The target was an archaeal inosine-5'-monophosphate dehydrogenase.

Target sequence: MYRVKTGFTVGDAMTLNPITISPDKTLREAGKIMAKEHVGALLVKEQEKIVGILTEQDIVRKAVAVLGNPANRKIKEIMATELVTTTPEEDIFEAIRIMRDYNIRHLPVLHENKFIGLVTLKDILKIEPDLYEILVENIELREAERKPVK

Starting nanobody, numbered sequentially rather than by an antibody scheme: QVQLVESGGGSVQAGGSLRLSCAASGSLSRLATKAWFRQAPGKGREGVAVIAQETSYADAVKGRFTISQDNAKNTLYLQMNSLKPEDTAMYYCAATRTLNLGGDPLSPSNFDYWGQGTQVTVSS

In silico complex, binder last:
């Protein structure tokens, strides 16, 4: 497996001051923001602290895919609270490896224990499109071994 | 891959103090969560202190122990004051890239990297 240093860091690719939302808001409100701002994830913030992350995938798998009316459910009921993070100094190749290994497309960015940004797979590929080929190879291997969706 | 090595353990009389250190082979600042755990003979591993977005302590050590880190020295510390015999245990440094914001921040299942431990013995 190739170990590549690209010369670009997460700090070069990330979005500063990412969009946040209260855990007491509804999934409908979250979806409206995601659609308006063209983002697939929101950091969930309460009293100046990040308490979770909400992704489009979470909404589909945890709310839409189960019984009930998903639109009126609260974000705190389905948000992810185990967050895989990175730092501004990390090389973007390592960030893509983390995304691949954890099967995620969004990494909150920490600096001195504070959330300062969010880096996405799309952000990285805008800077270094060649990293896509490394991801495609690994995705194909995983799809061949993929277990059924619940 | 991060290797963690604890030091500073030893024997002390009740009421005394010790400072544990955990040196890392990789950058500690790049790991979201760092913690100290302990395990007394015949017991499970229990969380002592964690530093992440916020700092948390087990109830048994609040006010007596302080977790801190020095990024320049790439070292995590546990200052242990007013030691009691029940603090006798093997102490472990642990770290992970993950923040656990909703569960027990002191759960050992949250942590990917572990040290080998350093013994602390507190005599009556």
């Amino acid at each position: 497996m190739y170990r590549v240093k690209t010369g670009f860091t997460v700090g070069d690719a990330m979005t500063l001051n990412p969009i946040t939302i209260s855990p007491d808001k509804t999934l409908r409100e979250a979806g409206k923001i995601m659609a308006k701002e063209h983002v697939g994830a929101l950091l969930v913030k309460e009293q100046e602290k990040i308490v979770g992350i909400l992704t489009e995938q979470d909404i589909v798998r945890k709310a839409v895919a189960v019984l009930g009316n998903p639109a009126n459910r609260k974000i705190k009921e389905i948000m992810a609270t185990e967050l895989v993070t990175t730092t501004p100094e990390e090389d973007i190749f390592e960030a893509i490896r983390i995304m691949r290994d954890y099967n995620i497309r969004h990494l909150p960015v920490l600096h001195e224990n504070k959330f300062i940004g969010l880096v996405t797979l799309k952000d990285i590929l805008k800077i270094e499109p060649d990293l896509y080929e490394i991801l495609v190879e690994n995705i194909e291997l995983r799809e061949a071994e993929r277990k059924p969706v619940k | 891959q991060v290797q963690l090595v604890e030091s500073g353990g030893g024997s002390v009389q009740a009421g005394g103090s010790l400072r544990l250190s955990c040196a890392a082979s990789g950058s500690l600042s790049r790991l979201a969560t760092k913690a100290w755990f302990r395990q007394a003979p015949g017991k499970g591993r229990e969380g002592v202190a964690v530093i992440a977005q916020e700092t948390s302590y087990a109830d048994a050590v609040k006010g007596r122990f302080t977790i801190s880190q020095d990024n320049a020295k790439n070292t995590l510390y546990l200052q242990m004051n007013s030691l009691k015999p029940e603090d006798t245990a093997m102490y472990y440094c642990a770290a992970t890239r993950t923040l656990n914001l909703g569960g027990d921040p002191l759960s050992p299942s949250n942590f990917d990297y572990w040290g080998q431990g350093t013994q602390v013995t507190v005599s009556s």

All structures and effects on binding described here were predicted by computer, not measured in a laboratory.

The first mutant carried S29G in the binder's CDR1, where the serine only grazed target T87. Predicted affinity was essentially unchanged, and the starting design was retained. G29 made no lasting contact, and binder R30 and L101 lost their packing against target T87 and T81, respectively, which suggested that these contacts contributed little.

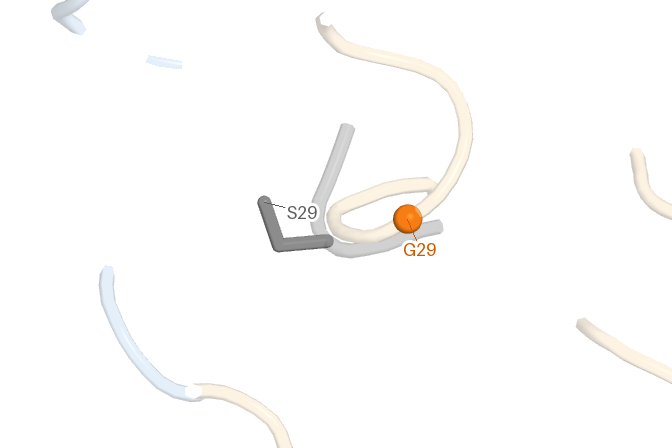
S29G, with no target residue near enough to draw; close-ups show the old side chain in gray, the new one in orange and target residues in blue. The close-ups each come from a single predicted structure, whose polar contacts are dashed; only those that persist from model to model count as bonds in the text.

A32S altered a CDR1 alanine that lightly touched target T85 and L110. This mutant came out level in the prediction and was not kept. The serine formed a hydrogen bond to T85, and the binder's A52 backbone gained one to target N113. These bonds may only have repaid the cost of taking polar groups out of water.

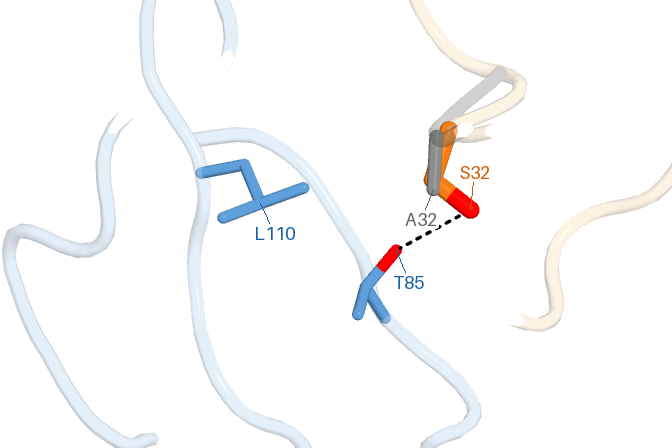
A32S beside target T85 and L110.

R30L replaced a CDR1 arginine that lay against target T87. No real change in affinity was expected, so the arginine stayed. The leucine rested on target T87 and E90, while binder Q53 gained packing against target I50. A positive charge was apparently dispensable at position 30.

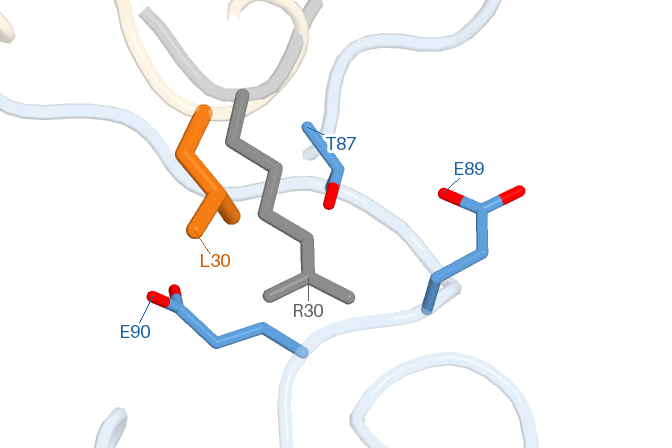
R30L with target T87, E89 and E90.

In A32I, the alanine bordering target T85 and L110 became isoleucine. The replacement was expected to reduce affinity and was discarded. I32 did pack against L110, so the contacts alone did not explain the loss. Since serine had been tolerated, the site may have had too little room for a bulky, branched side chain.

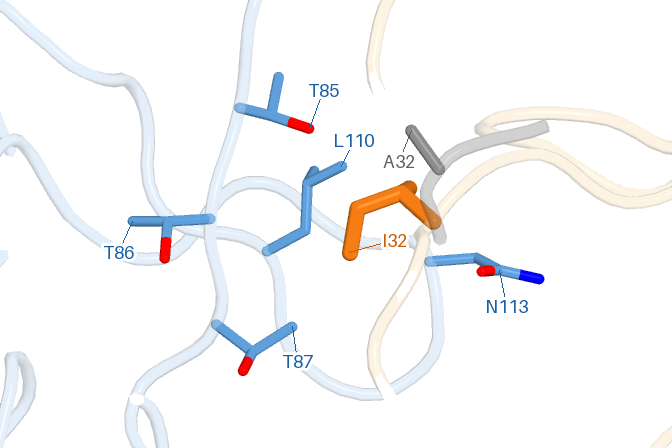
A32I among target T85, T86, T87, L110 and N113.

S29K put a lysine in place of the serine that skimmed target T87. The prediction placed it on a par with the best design so far, which was retained. K29 made only glancing contact with target T87 and E89, probably sitting too far out for its charge to pair usefully with the glutamate.

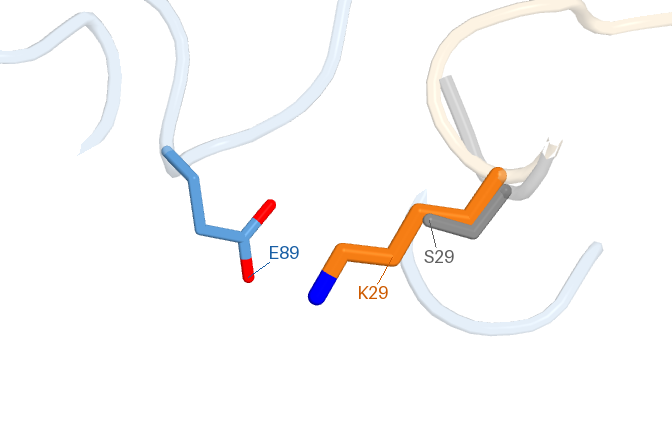
S29K near target E89.

G102I added a side chain to a CDR3 glycine that just reached target T81. The mutant came out neither ahead nor behind in the prediction and was set aside. I102 found no steady partner, and the nanobody shifted on the target. Hydrogen bonds formed from the binder's R30 backbone to target T85 and from binder K34 to target N113, and binder Q53 settled against target K49. Meanwhile, binder R30 stopped packing against target T87, and binder R97 lost its backbone hydrogen bonds to T85. The gains and losses seemingly cancelled.

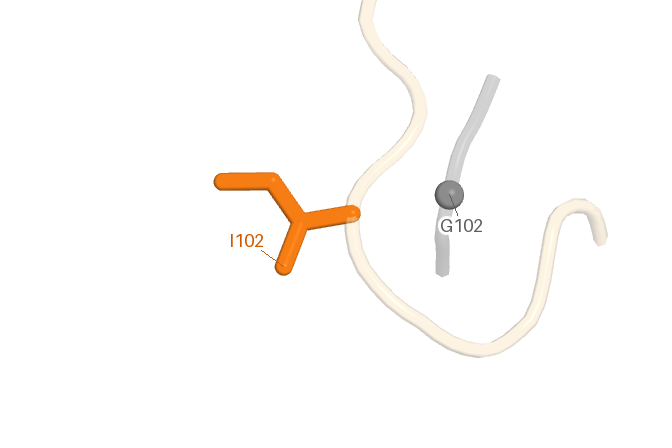
G102I, with the old binder laid onto the new pose and no target residue near enough to draw.

Q53F and L101K were introduced together. In CDR2, Q53 had hydrogen-bonded to the backbone of target I50 and leaned on target F115. In CDR3, L101 had nestled among target I50, V51, T81 and L83, its backbone bonded to that of T81. The pair came out far behind in the prediction and was dropped. The nanobody could not be placed reliably, so no new contacts could be assigned. A lysine in largely hydrophobic surroundings was a plausible cause, although the phenylalanine may also have contributed.

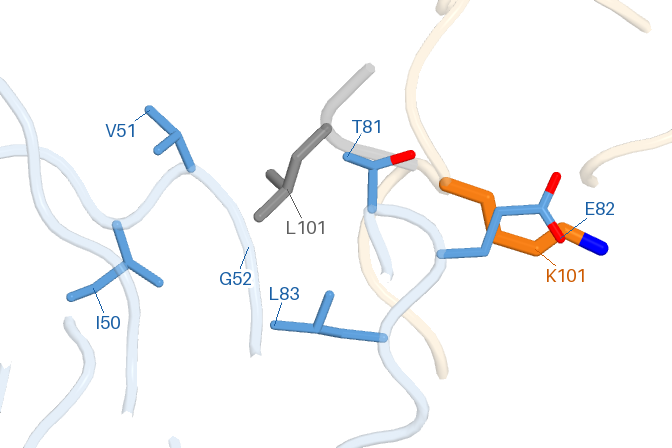
L101K laid onto the earlier design's pose, with target I50, V51, G52, T81, E82 and L83.

Q53N shortened the glutamine that bonded to the target's I50 backbone and touched its F115. Expected affinity stayed about the same, and the mutant was not adopted. N53 only brushed target N113 and F115. Binder R30 also lost its packing against target T87, and binder R97 its backbone hydrogen bonds to target T85. The glutamine's hydrogen bond therefore seemed inessential.

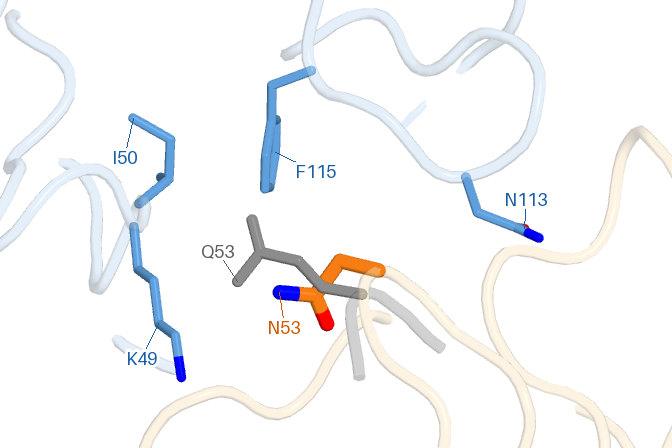
Q53N with target K49, I50, N113 and F115.

R97D reversed the charge of a CDR3 arginine that lay across target V84 and I98, formed a salt bridge with target E90 and bonded through its backbone to target T85. Reduced affinity was expected, and the arginine was kept. D97 retained only a faint contact with T85, against which binder L99 no longer packed. Binder Q53 gained packing against target I50, and binder T98 a hydrogen bond to target E82, but these did not compensate. Aspartate was probably too short to cover the hydrophobic residues, and its charge could not complement E90.

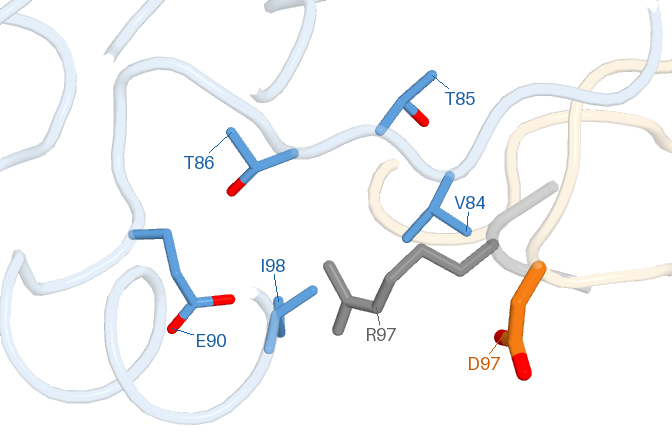
R97D with target V84, T85, T86, E90 and I98.

Another mutant combined R30S with L99Y. R30 had rested on target T87, while L99 in CDR3 had packed against target T85, L110 and F115 and shared a backbone hydrogen bond with target L83. The combination came out behind in the prediction and was not carried forward. S30 scarcely reached target T87 and E90. Y99 preserved the leucine's contacts except for T85, and binder T98 gained packing against target V84. The larger, more polar tyrosine may have fitted less well, but its effect could not be separated from that of R30S.

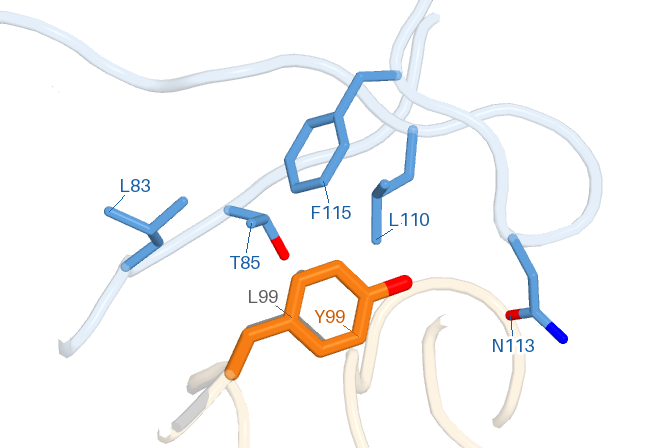
L99Y among target L83, T85, L110, N113 and F115.

L101W enlarged the leucine that sat among target I50, V51, T81 and L83. This replacement was expected to reduce affinity sharply and was rejected. The prediction gave no trustworthy arrangement of the complex. Tryptophan is also hydrophobic, so the result suggested that this site depended on size and shape as well as nonpolar character.

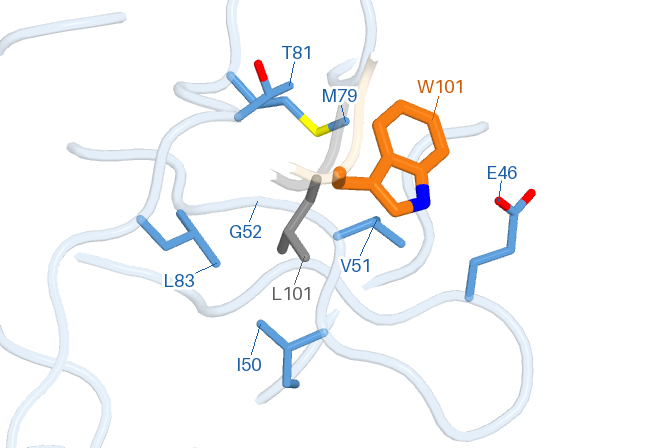
L101W with target E46, I50, V51, G52, M79, T81 and L83.

R30G and N100G together removed the side chains that lay against target T87 and E82, respectively. In the prediction, the mutant fell behind the best design so far, which stayed in place. G30 was left grazing T87, and G100 grazing target T81 and E82. Lost packing and more flexible loops were both plausible costs, though neither replacement was tested alone.

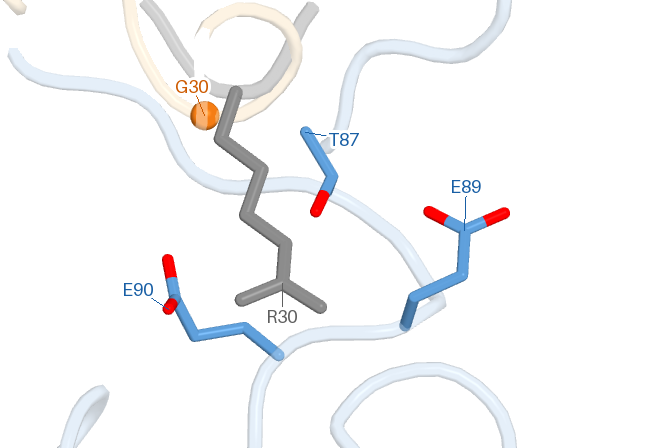
R30G near target T87, E89 and E90.

Q53T exchanged the glutamine that contacted target F115 and the target's I50 backbone for threonine. It came out ahead in the prediction and became the best design so far. T53 gave up the hydrogen bond and packed against target L110 as well as F115. As with Q53N, binder R30 lost its packing against target T87, and binder R97 its backbone hydrogen bonds to target T85. The difference from asparagine thus probably lay in threonine's branched shape and methyl group, which could suit this hydrophobic patch.

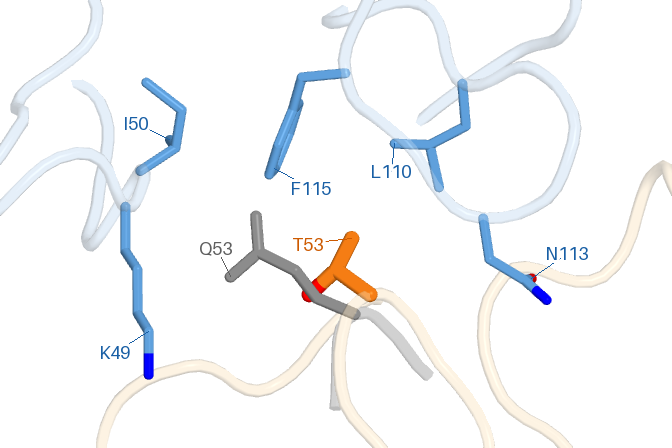
Q53T with target K49, I50, L110, N113 and F115.

S29G and L99V were then added to the design carrying Q53T. There, S29 lightly touched target T87, and L99 packed against target T85 and F115 while bonding to the backbone of target L83. A large reduction in affinity was expected, and neither replacement was kept. G29 had no stable contact, and V99 held on to L83 and T85 but lost F115. Binder R97 regained its backbone hydrogen bonds to T85 but came off target V84. Binder E54 lost its packing against target K49, and binder R30 lost a salt bridge it had acquired with target E90. Because S29G alone had been neutral in the starting design, valine's shorter reach was the likelier cause.

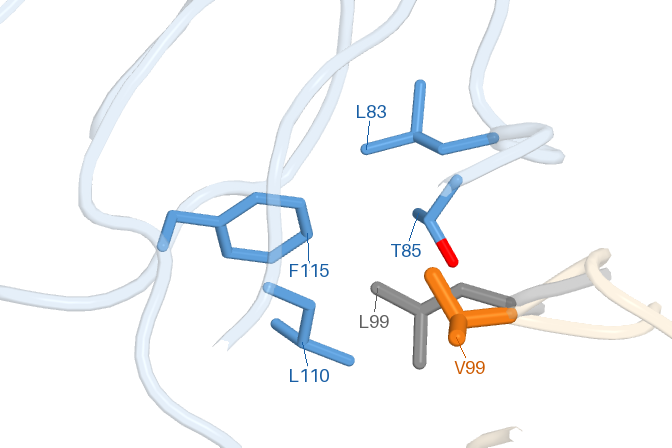
L99V with target L83, T85, L110 and F115.

R30P was paired with T96S, again on the Q53T design. R30 packed against target E90 and formed a salt bridge with it, but also lay near the like charge of target R3. T96 in CDR3 had no persistent contact with the target. The pair was expected to enhance affinity, and this mutant became the best design so far. P30 still rested against E90, S96 made no steady contact, and binder R97 gained a hydrogen bond to the backbone of target T85. Proline may have relieved charge repulsion or stiffened CDR1, and serine may have let CDR3 settle differently, but neither could be credited alone.

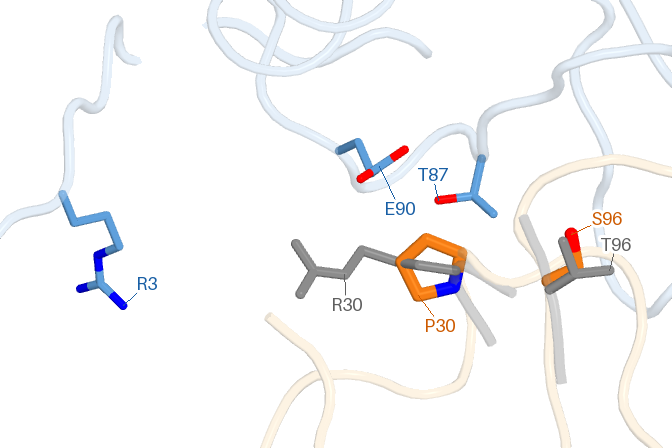
R30P and T96S with target R3, T87 and E90.

R97Y, made on this new design, replaced the arginine that covered target V84 and I98, bonded to the target's T85 backbone and paired with its E90. The mutant came out far behind in the prediction and was discarded. Y97 only brushed target L83, V84 and T85, and binder P30 lost its packing against E90. Together with R97D, this suggested that the site called for arginine's combination of a long, flexible chain and a positive tip.

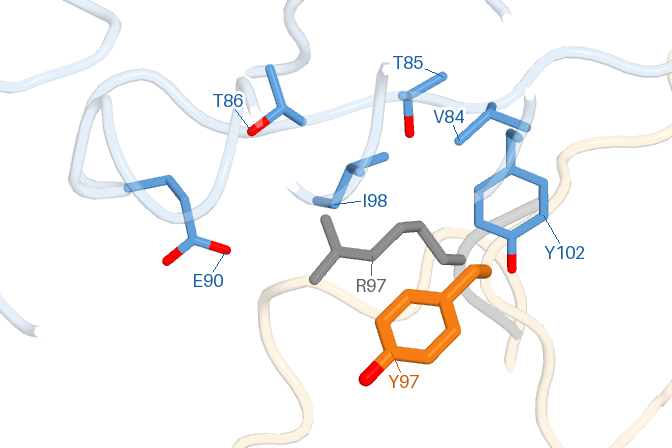
R97Y with target V84, T85, T86, E90, I98 and Y102.

The best design overall carried R30P, Q53T and T96S. It came out far ahead of the starting nanobody in the prediction, and its interface was modelled with confidence.

Final sequence: QVQLVESGGGSVQAGGSLRLSCAASGSLSPLATKAWFRQAPGKGREGVAVIATETSYADAVKGRFTISQDNAKNTLYLQMNSLKPEDTAMYYCAASRTLNLGGDPLSPSNFDYWGQGTQVTVSS

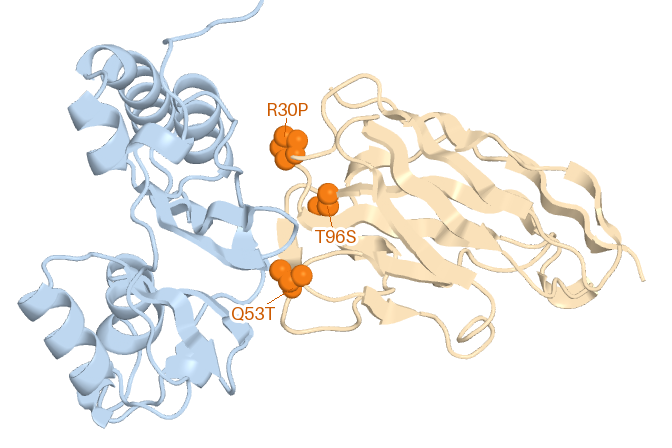
The final complex, with the target in pale blue, the binder in pale orange and the side chains changed by R30P, Q53T and T96S as orange spheres.

The predictions favored a binder whose CDR3 ran along target residues T81 to T85, with the backbones of binder L99 and L101 bonded to those of target L83 and T81. Leucine was preferred at both positions, reaching target F115 from 99 and target I50, V51 and L83 from 101. Arginine was preferred at 97, where it covered target V84 and I98 and paired with target E90. In support, binder T98 and N100 lay against target E82, and binder E54 formed a salt bridge with target K49, although none of these was varied alone. Around this core, the predictions favored a compact threonine at 53 against target F115, a small residue at 32, and proline at 30 together with serine at 96. Binder positions 29 and 102 tolerated the single replacements tried.

The replacements to avoid, according to the predictions, were an acidic or aromatic residue at 97, a much larger one at 101 and a bulky, branched one at 32. Lysine at 101, phenylalanine at 53, tyrosine or valine at 99, glycine at 100 and serine or glycine at 30 were also suspect, but were seen only in paired replacements. Overall, this target appeared to reward well-fitted hydrophobic contacts and a suitably placed positive charge more than additional hydrogen bonds.